Antibody Fv substitutions against a Brachyspira SCP2 domain-containing protein

The target was an SCP2 domain-containing protein from Brachyspira.

Target sequence: MQISNQEKEELLNRKYKETKENIKVKISNILTGIENINIEITPFDIIVKIKDEIIIRASLDIHKKISIKYSYEKIYLTDNIDDVKFDLYRNIFNAFDLLRKDNIKNKVSKILEEDIFIFHDFIFDTLAA

Starting Fv, numbered sequentially along each chain: VH: QVQLVQSGAEVKKPGSSVKVSCKASGYTFSKSFMHWVRQAPGQGLEWIGYILPAYGRIEYNQKFKDKATITADESTNTAYMELSSLRSEDTAVYYCARRRRGVLYWGQGTLVTVSS VL: DIQMTQSPSTLSASVGDRVTITCSASSSVSYVHWYQQKPGKAPKLLIYTTSNLHSGVPARFSGSGSGTEFTLTISSLQPDDFATYYCHQVYGGRSTFGQGTKVEVK

Structure prediction before any mutation:
């Protein structure tokens, strides 16, 4: 059954928005008390941010292998803490403390691993239809 | 330019305490990480903990959380590490180290000797 | 915390030898740093971020690795290189050192 190009665009846009919000809710429920969690998503990446700072990147390569990178080092590379970003850095430290716990980290990893596959397959199945 | 100058060697009896100081200059002390590392005679390096003075953020190696207390005085740009209930196995050189871009830059070390 | 294991613990070598020291992490790390320490002295930074030589470090030193396995290589050992070497990792602000590798004269 063929889908028009307009229908494909509408399905993809809706899926993009729904997937971002669903991941944001799931991650926010696990990282309790962490404000300003944002999700960026592509067919190959899920990026978890606090405001504009990346804290987690899940990536799917061309062979469908998943890698998840936790950006624990970025805040510790700062030579001086900027006063304008004081509350942001406290929020990142708090997220970091949570993600240090294996049960928390494993729950987050599982969500990102499952959802990147689901989103990737939906996008490419829709494009092929 | 950046200097970390530690207090002098200490000889202590078992059961007492010692407070090692580390005076920093040449950078913004309160907004930078200061680490403490120990080295027992003939042994390797062991990380004790760090302080980030501006946040009052302190983390300890679990091994040392009941032994060491890390503090800082922002008015004098000085970090402190206090060791309590000293035992002979606490004999070591204690280093402060400033972290810059993930790497450590070390003070000269303070020998603490615990003997009867 | 991530554990760092160095191999060998002690290495006997002659001037001119190629020396390789290995550091293994208990779980994947992004990079390691290497320090050189001589008796009675504080450690000195040798290599940062796995493969970058610190200012003033001779070109005979090199570092490589990724994931859980990292190496320090001295291509042609010189008399000044007899020392103890430590790998260092930072994960979540927390530091771990390898137990050290003493390079001593044969």
């Amino acid at each position: 059954m063929q889908i028009s190009n307009q229908e494909k665009e509408e399905l993809l846009n809706r899926k993009y928005k729904e997937t971002k919000e669903n991941i944001k809710v799931k991650i926010s429920n696990i990282l309790t008390g962490i404000e300003n969690i944002n999700i960026e998503i592509t067919p190959f990446d899920i990026i978890v941010k606090i405001k504009d700072e990346i804290i987690i990147r899940a990536s799917l390569d061309i062979h469908k292998k998943i890698s998840i990178k936790y950006s624990y080092e970025k805040i510790y590379l700062t030579d001086n803490i900027d006063d304008v970003k004081f509350d942001l850095y406290r929020n990142i430290f708090n997220a970091f403390d949570l993600l240090r716990k294996d049960n928390i980290k494993n729950k987050v990893s599982k969500i990102l691993e499952e959802d990147i596959f689901i989103f990737h397959d939906f996008i490419f199945d829709t494009l092929a239809a | 330019q950046v200097q970390l100058v530690q207090s002098g060697a200490e000889v202590k009896k078992p059961g007492s305490s010692v407070k090692v100081s580390c005076k920093a200059s040449g950078y913004t002390f309160s907004k930078s990480f200061m680490h403490w590392v120990r080295q027992a005679p003939g042994q390797g390096l062991e990380w004790i903990g760090y302080i980030l003075p501006a946040y009052g953020r302190i983390e300890y190696n679990q091994k040392f959380k009941d032994k060491a207390t890390i503090t800082a005085d922002e008015s004098t740009n000085t970090a402190y590490m206090e060791l309590s209930s000293l035992r002979s196995e606490d004999t070591a050189v204690y280093y402060c180290a400033r972290r810059r871009r993930g790497v450590l830059y070390w003070g000269q070390g303070t020998l603490v000797t615990v003997s009867s | 915390d991530i554990q760092m294991t160095q191999s060998p613990s002690t290495l006997s070598a002659s001037v001119g030898d190629r020396v390789t020291i290995t550091c293994s992490a208990s779980s994947s790390v992004s990079y390691v740093h290497w320090y050189q320490q001589k008796p009675g002295k504080a450690p000195k930074l040798l290599i940062y971020t796995t493969s970058n030589l610190h200012s003033g470090v001779p070109a005979r030193f090199s570092g490589s690795g990724s994931g859980t396995e990292f190496t320090l290589t001295i291509s042609s050992l010189q008399p000044d290189d007899f020392a103890t070497y430590y790998c260092h990792q930072v994960y979540g602000g927390r530091s771990t050192f390898g137990q050290g590798t003493k390079v001593e004269v044969k």

All structures and binding effects described here were computed, and none was measured.

Round 1 combined heavy R101L with light G92R. Heavy R101 had formed a salt bridge with target D79, and the backbone of light G92 had hydrogen-bonded to target R100. The variant was predicted to bind far less tightly than the starting design, which remained the current lead. No reliable bound structure emerged. Placing an arginine beside target R100 may have caused repulsion, although the effects of the two substitutions could not be separated.

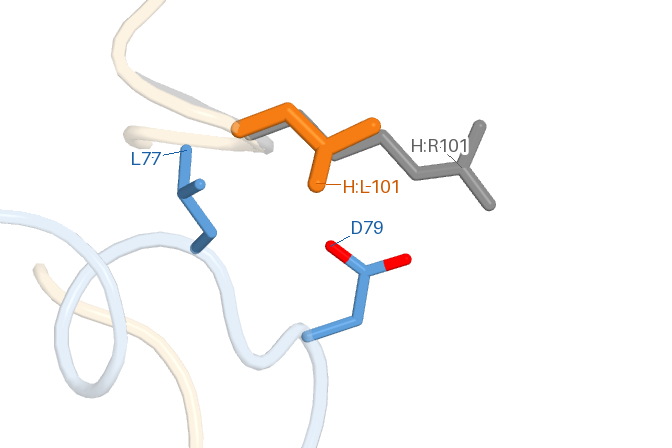
Heavy R101L near target L77 and D79, with the old side chain in gray, the new one in orange and target residues in blue. Dashes in these pictures mark polar contacts in a single prediction; the text goes by what most predictions agree on, which may be fewer bonds.

Round 2 introduced heavy K31L, F33A and R100Y. Heavy K31 had packed against target N80 and I81, with a backbone hydrogen bond to I81 and a salt bridge to D83. Heavy F33 had contacted target Y76 and F93, and heavy R100 had paired with target D79. Under these substitutions, predicted affinity fell sharply. The Fv could not be placed with confidence, perhaps because charge pairing and aromatic packing were removed together.

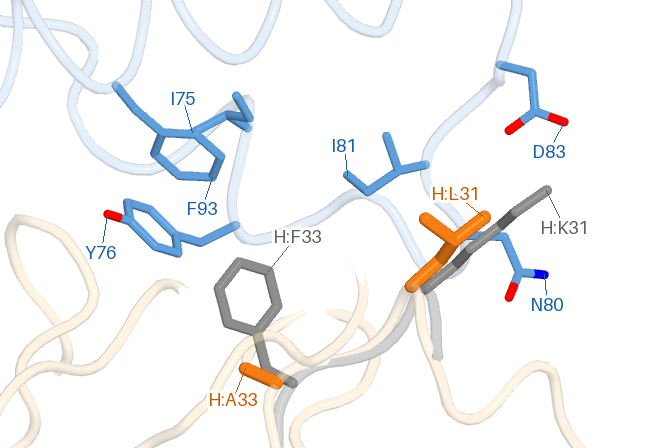
Heavy K31L and F33A with target Y76, N80, I81, D83 and F93.

Round 3 tested heavy A54D and R98L, whose original residues had only grazed target F86 and D79, respectively. After these changes, the binder was expected to bind more loosely than the current lead. Its contacts were uncertain. A carboxylate near the hydrophobic ring of target F86 was a plausible cause, but heavy R98L may also have contributed.

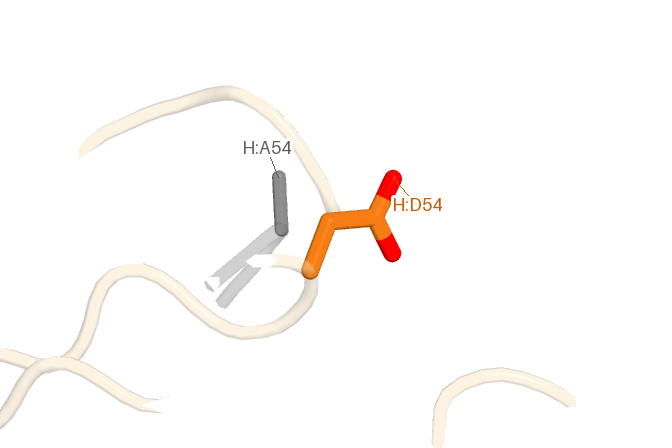
Heavy A54D, with no target residue close enough to be drawn.

Round 4 comprised heavy K31T, R98K and R101I. Heavy K31 and R101 had formed salt bridges with target D83 and D79, respectively, while heavy R98 had made only marginal contact with the latter. This variant was predicted to bind much less tightly than the current lead. No dependable binding mode was found. Threonine lacks the reach and charge of lysine, so loss of the pairing with target D83 may have been part of the cost.

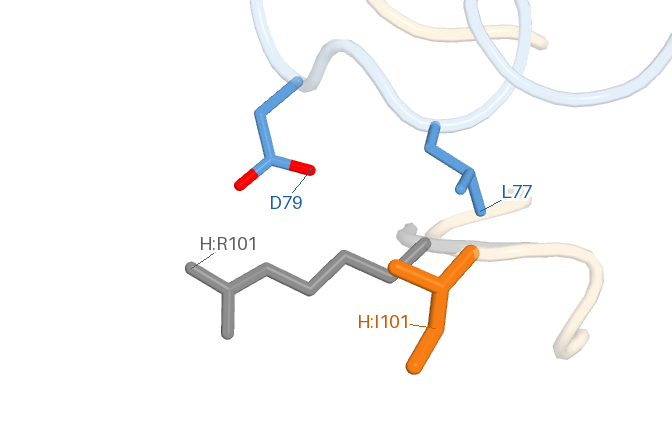
Heavy R101I beside target L77 and D79.

Round 5 paired heavy A54I with heavy R100N. The alanine had scarcely reached target F86, whereas the arginine had packed against target D79 and formed a salt bridge with it. Under this pair, computed affinity rose, and the variant became the current lead. Heavy I54 packed against target I81 and F86, while heavy N100 only brushed target D79. The added hydrophobic contact may have outweighed the lost salt bridge, though neither substitution was tested alone.

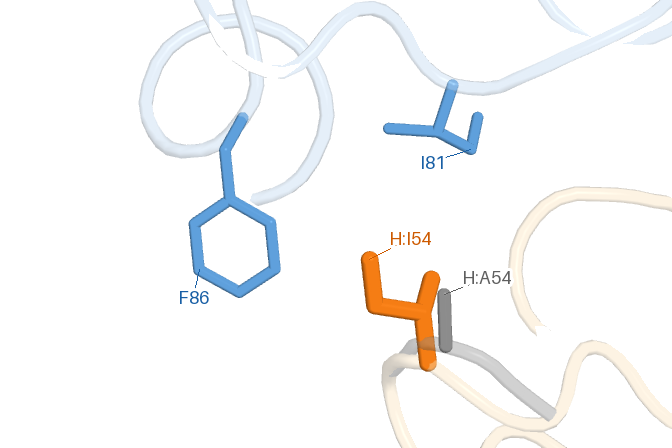
Heavy A54I with target I81 and F86.

Round 6 added heavy K31L and light N52K to the new lead. Heavy K31 had engaged target N80, I81 and D83, and light N52 had made no consistent target contact. After these substitutions, the binder was expected to bind far more loosely, and neither was kept. The complex could not be modelled reliably. Because light N52 lay outside the interface, loss of the heavy-chain lysine was the likelier cause, in keeping with rounds 2 and 4.

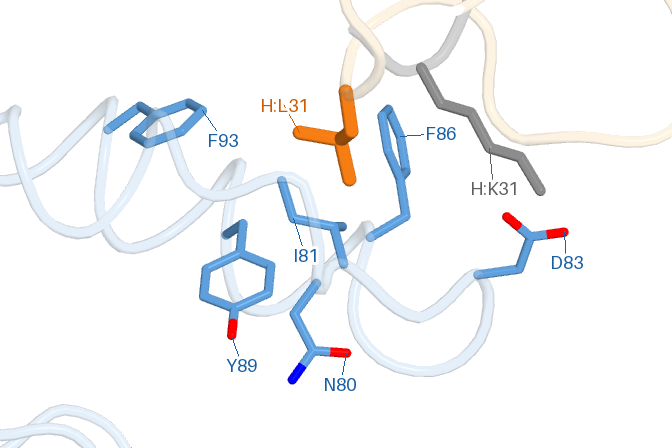
Heavy K31L among target N80, I81, D83 and F86.

Round 7 tested heavy N100M alone, replacing an asparagine that had lightly touched target D79. The variant was predicted to bind about as well as the current lead, which was retained. Methionine made similarly slight contact. Elsewhere, heavy R57 gained a hydrogen bond to target Y76, and heavy R101 lost its salt bridge with target D79. These changes may have offset each other, or each may have mattered little.

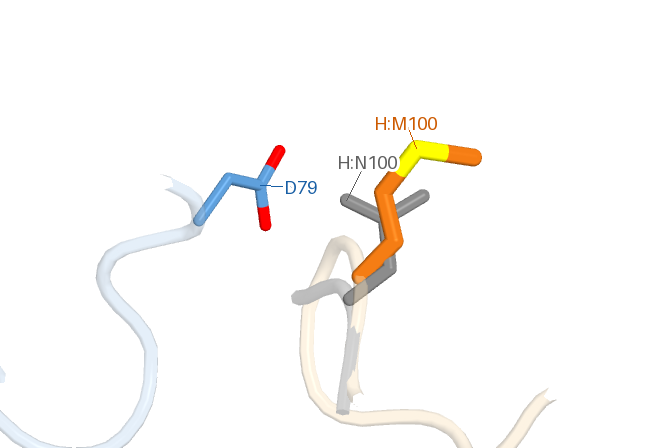
Heavy N100M next to target D79.

Round 8 combined heavy R98Q, heavy V103L and light G92D. Heavy R98 had grazed target D79, heavy V103 had lacked a stable target contact, and the light G92 backbone had hydrogen-bonded to target E73 and R100. Under these changes, predicted affinity moved upward, and all three entered the current lead. Light D92 kept the backbone bond to target R100 and added a salt bridge to it, while contacts at the two heavy positions were unchanged. Light Y31 gained packing against target E73, and heavy R101 lost its salt bridge with target D79. Charge pairing with target R100 was the most direct explanation, although the heavy substitutions could have helped by adjusting their loop.

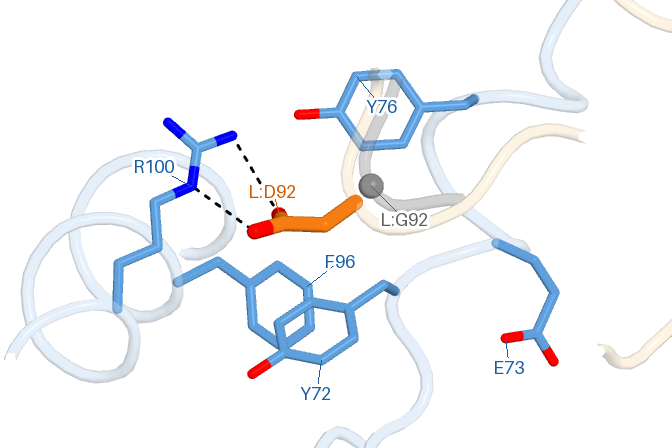
Light G92D with target E73, Y76, F96 and R100.

Round 9 introduced heavy Y55K and light S30A. Heavy Y55 had packed against target I81, F86, Y89, R90 and F93 and hydrogen-bonded to the F86 backbone, while light S30 had just reached target E73. The variant was expected to bind far less tightly than the current lead and was set aside. It had no well-defined position on the target. Lysine probably could not replace a broad ring on this largely hydrophobic surface, and it would have brought positive charge near target R90.

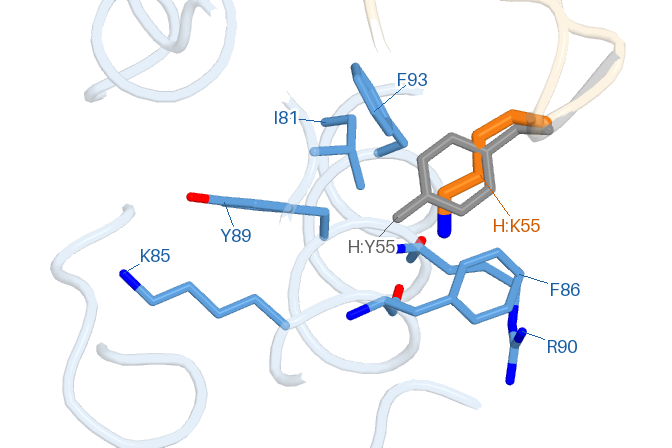
Heavy Y55K with target I81, F86, Y89, R90 and F93.

Round 10 tested heavy N100V. In the current lead, the asparagine had come to pack against target L77 and hydrogen-bond to the backbone of target T78. After this substitution, modelled binding was looser, and the lead was unchanged. Valine made only glancing contact with target D79, and heavy S32 lost its hydrogen bond to that residue's backbone. The branched side chain may have altered how the Fv sat against this target loop.

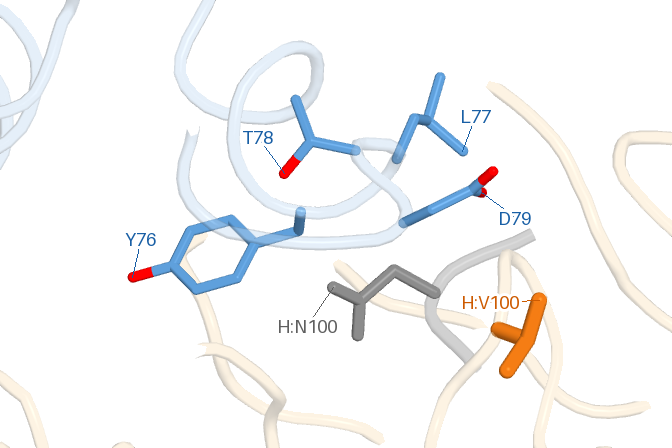
Heavy N100V alongside target Y76, L77, T78 and D79.

Round 11 tested heavy N100P, replacing the same asparagine that had contacted target L77 and T78. Under N100P, computed affinity increased, and the variant became the current lead. Proline packed against target D79. New packing also appeared between heavy F33 and target I75, heavy R99 and target L77, and light D92 and target F96, while heavy Y55 lost contact with target Y89. Proline restricts the backbone and may have held CDR-H3 in a shape that improved the surrounding fit, making the hydrogen bond to target T78 dispensable.

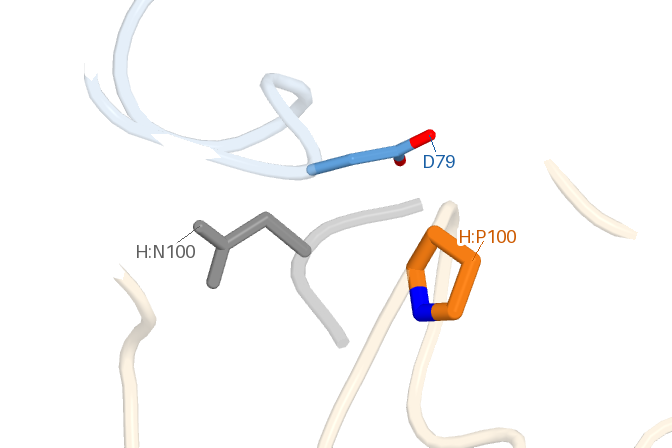
Heavy N100P next to target D79.

Round 12 introduced heavy S32P at a serine that had hydrogen-bonded to the backbone of target D79. After S32P, the binder was predicted to bind much more loosely, so serine was retained. Proline made no lasting target contact, and the Fv adopted a different pose. Proline cannot donate a hydrogen bond, and its ring may also have distorted CDR-H1 next to heavy K31.

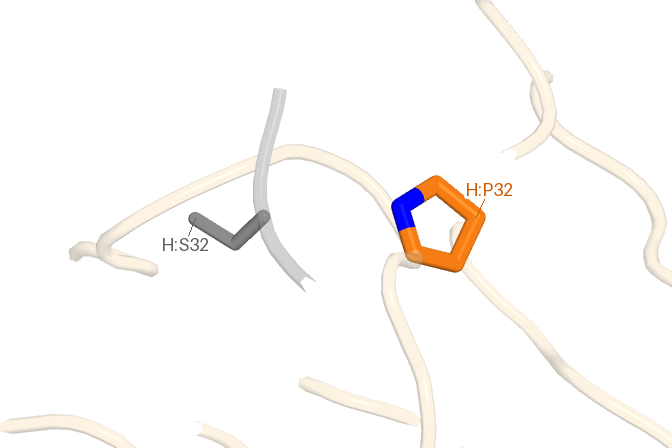
Heavy S32P, with no target residue near enough to be shown.

Round 13 paired heavy R99P with light R94N. Heavy R99 had packed against target Y76 and L77 and hydrogen-bonded to the Y76 backbone, while light R94 had sat near the like charge of target R100. The variant was predicted to bind far less tightly than the current lead and was dropped. No trustworthy contacts could be assigned. Any relief of repulsion was probably outweighed by the loss of the heavy R99 contacts or by strain from consecutive prolines.

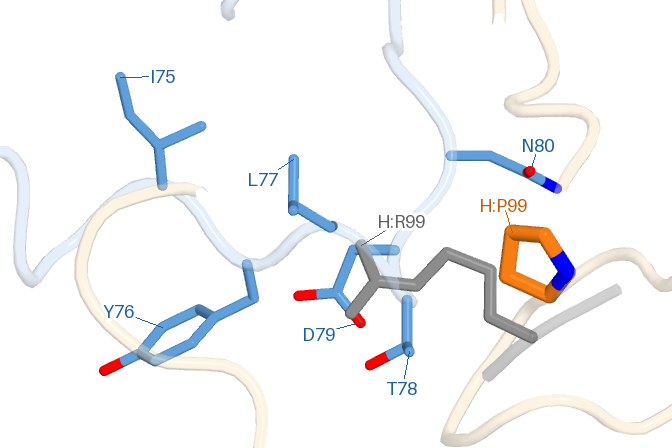
Heavy R99P with target residues I75 through N80.

Round 14 combined heavy Y55V and R99Y. Heavy Y55 had contacted target I81, F86, R90 and F93, heavy R99 had contacted target Y76 and L77, and each had hydrogen-bonded to the target backbone. Under these substitutions, predicted affinity dropped steeply, and the current lead stood. The bound arrangement was unresolved. Valine offers neither the ring nor the hydroxyl of tyrosine, and tyrosine lacks the flexibility and charge of arginine, so either change could have been responsible.

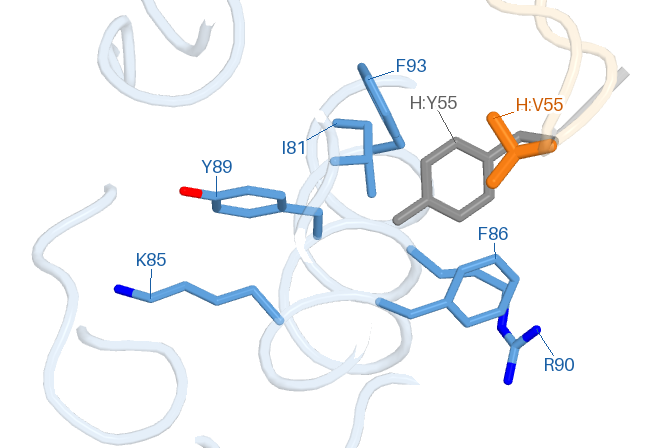
Heavy Y55V with target I81, F86, R90 and F93.

Round 15 comprised heavy R101Y, light Y31R and light V90S. Heavy R101 had skimmed target L77 and D79, light Y31 had packed against target E73 and L77, and light V90 had rested against target Y76. After these changes, the binder was expected to bind far more loosely, and none was carried forward. Light R31 formed a salt bridge with target E73 and still touched L77, and light D92 gained contact with target Y72. However, heavy Y101 and light S90 had no persistent target contacts. Packing was also lost between heavy F33 and target I75, heavy Y50 and target Y76, and light T49 and target L77. The new salt bridge apparently could not compensate for poorer coverage of this hydrophobic stretch.

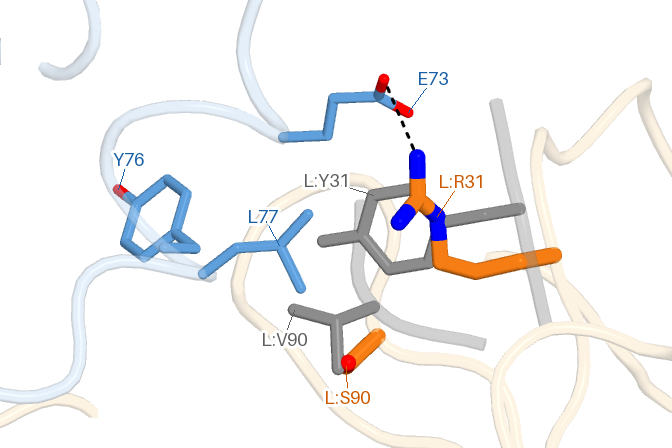
Light Y31R and V90S with target E73, Y76 and L77.

The best design overall was the lead from round 11, which carried heavy A54I, R98Q, R100P and V103L together with light G92D. It was predicted to bind far better than the starting Fv, and its interface was modelled with confidence.

Final Fv: VH: QVQLVQSGAEVKKPGSSVKVSCKASGYTFSKSFMHWVRQAPGQGLEWIGYILPIYGRIEYNQKFKDKATITADESTNTAYMELSSLRSEDTAVYYCAQRPRGLLYWGQGTLVTVSS VL: DIQMTQSPSTLSASVGDRVTITCSASSSVSYVHWYQQKPGKAPKLLIYTTSNLHSGVPARFSGSGSGTEFTLTISSLQPDDFATYYCHQVYDGRSTFGQGTKVEVK

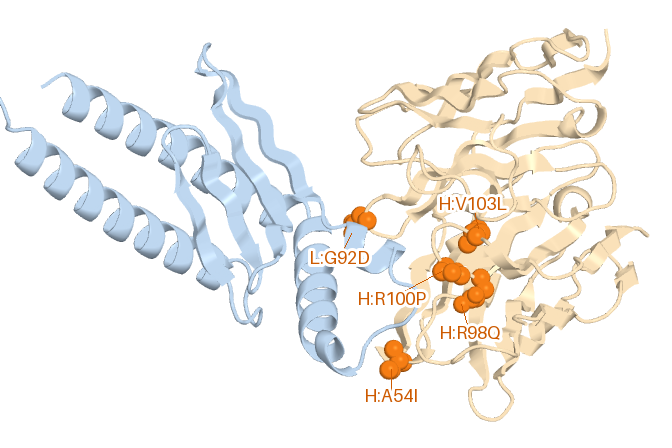
The whole final complex, with the target in pale blue, the binder in pale orange and side chains that differ from the start as orange spheres.

Taken together, the predictions favored hydrophobic and aromatic coverage of two target surfaces. Target I81, F86 and F93 were covered by heavy L52, I54 and Y55, with the tyrosine also bonding to the target backbone. Target I75, Y76 and L77 were covered by heavy F33, Y50 and the long side chain of R99, along with light Y31, T49 and V90. Around these surfaces, the favored design had complementary charges: basic heavy K31 and R57 opposite target D83 and D97, and acidic heavy E59 and light D92 opposite target R100. At target D79, the predictions favored a small hydrogen-bond donor at heavy 32 and proline at heavy 100, with no salt bridge required. Only those two positions were varied alone, and the results argued against proline at heavy 32 and valine at heavy 100. Less directly, the combined substitutions argued against replacing heavy K31, Y55 or R99, placing an acid at heavy 54 or a positive charge at light 92, or trading the packing around target Y76 for polar contacts.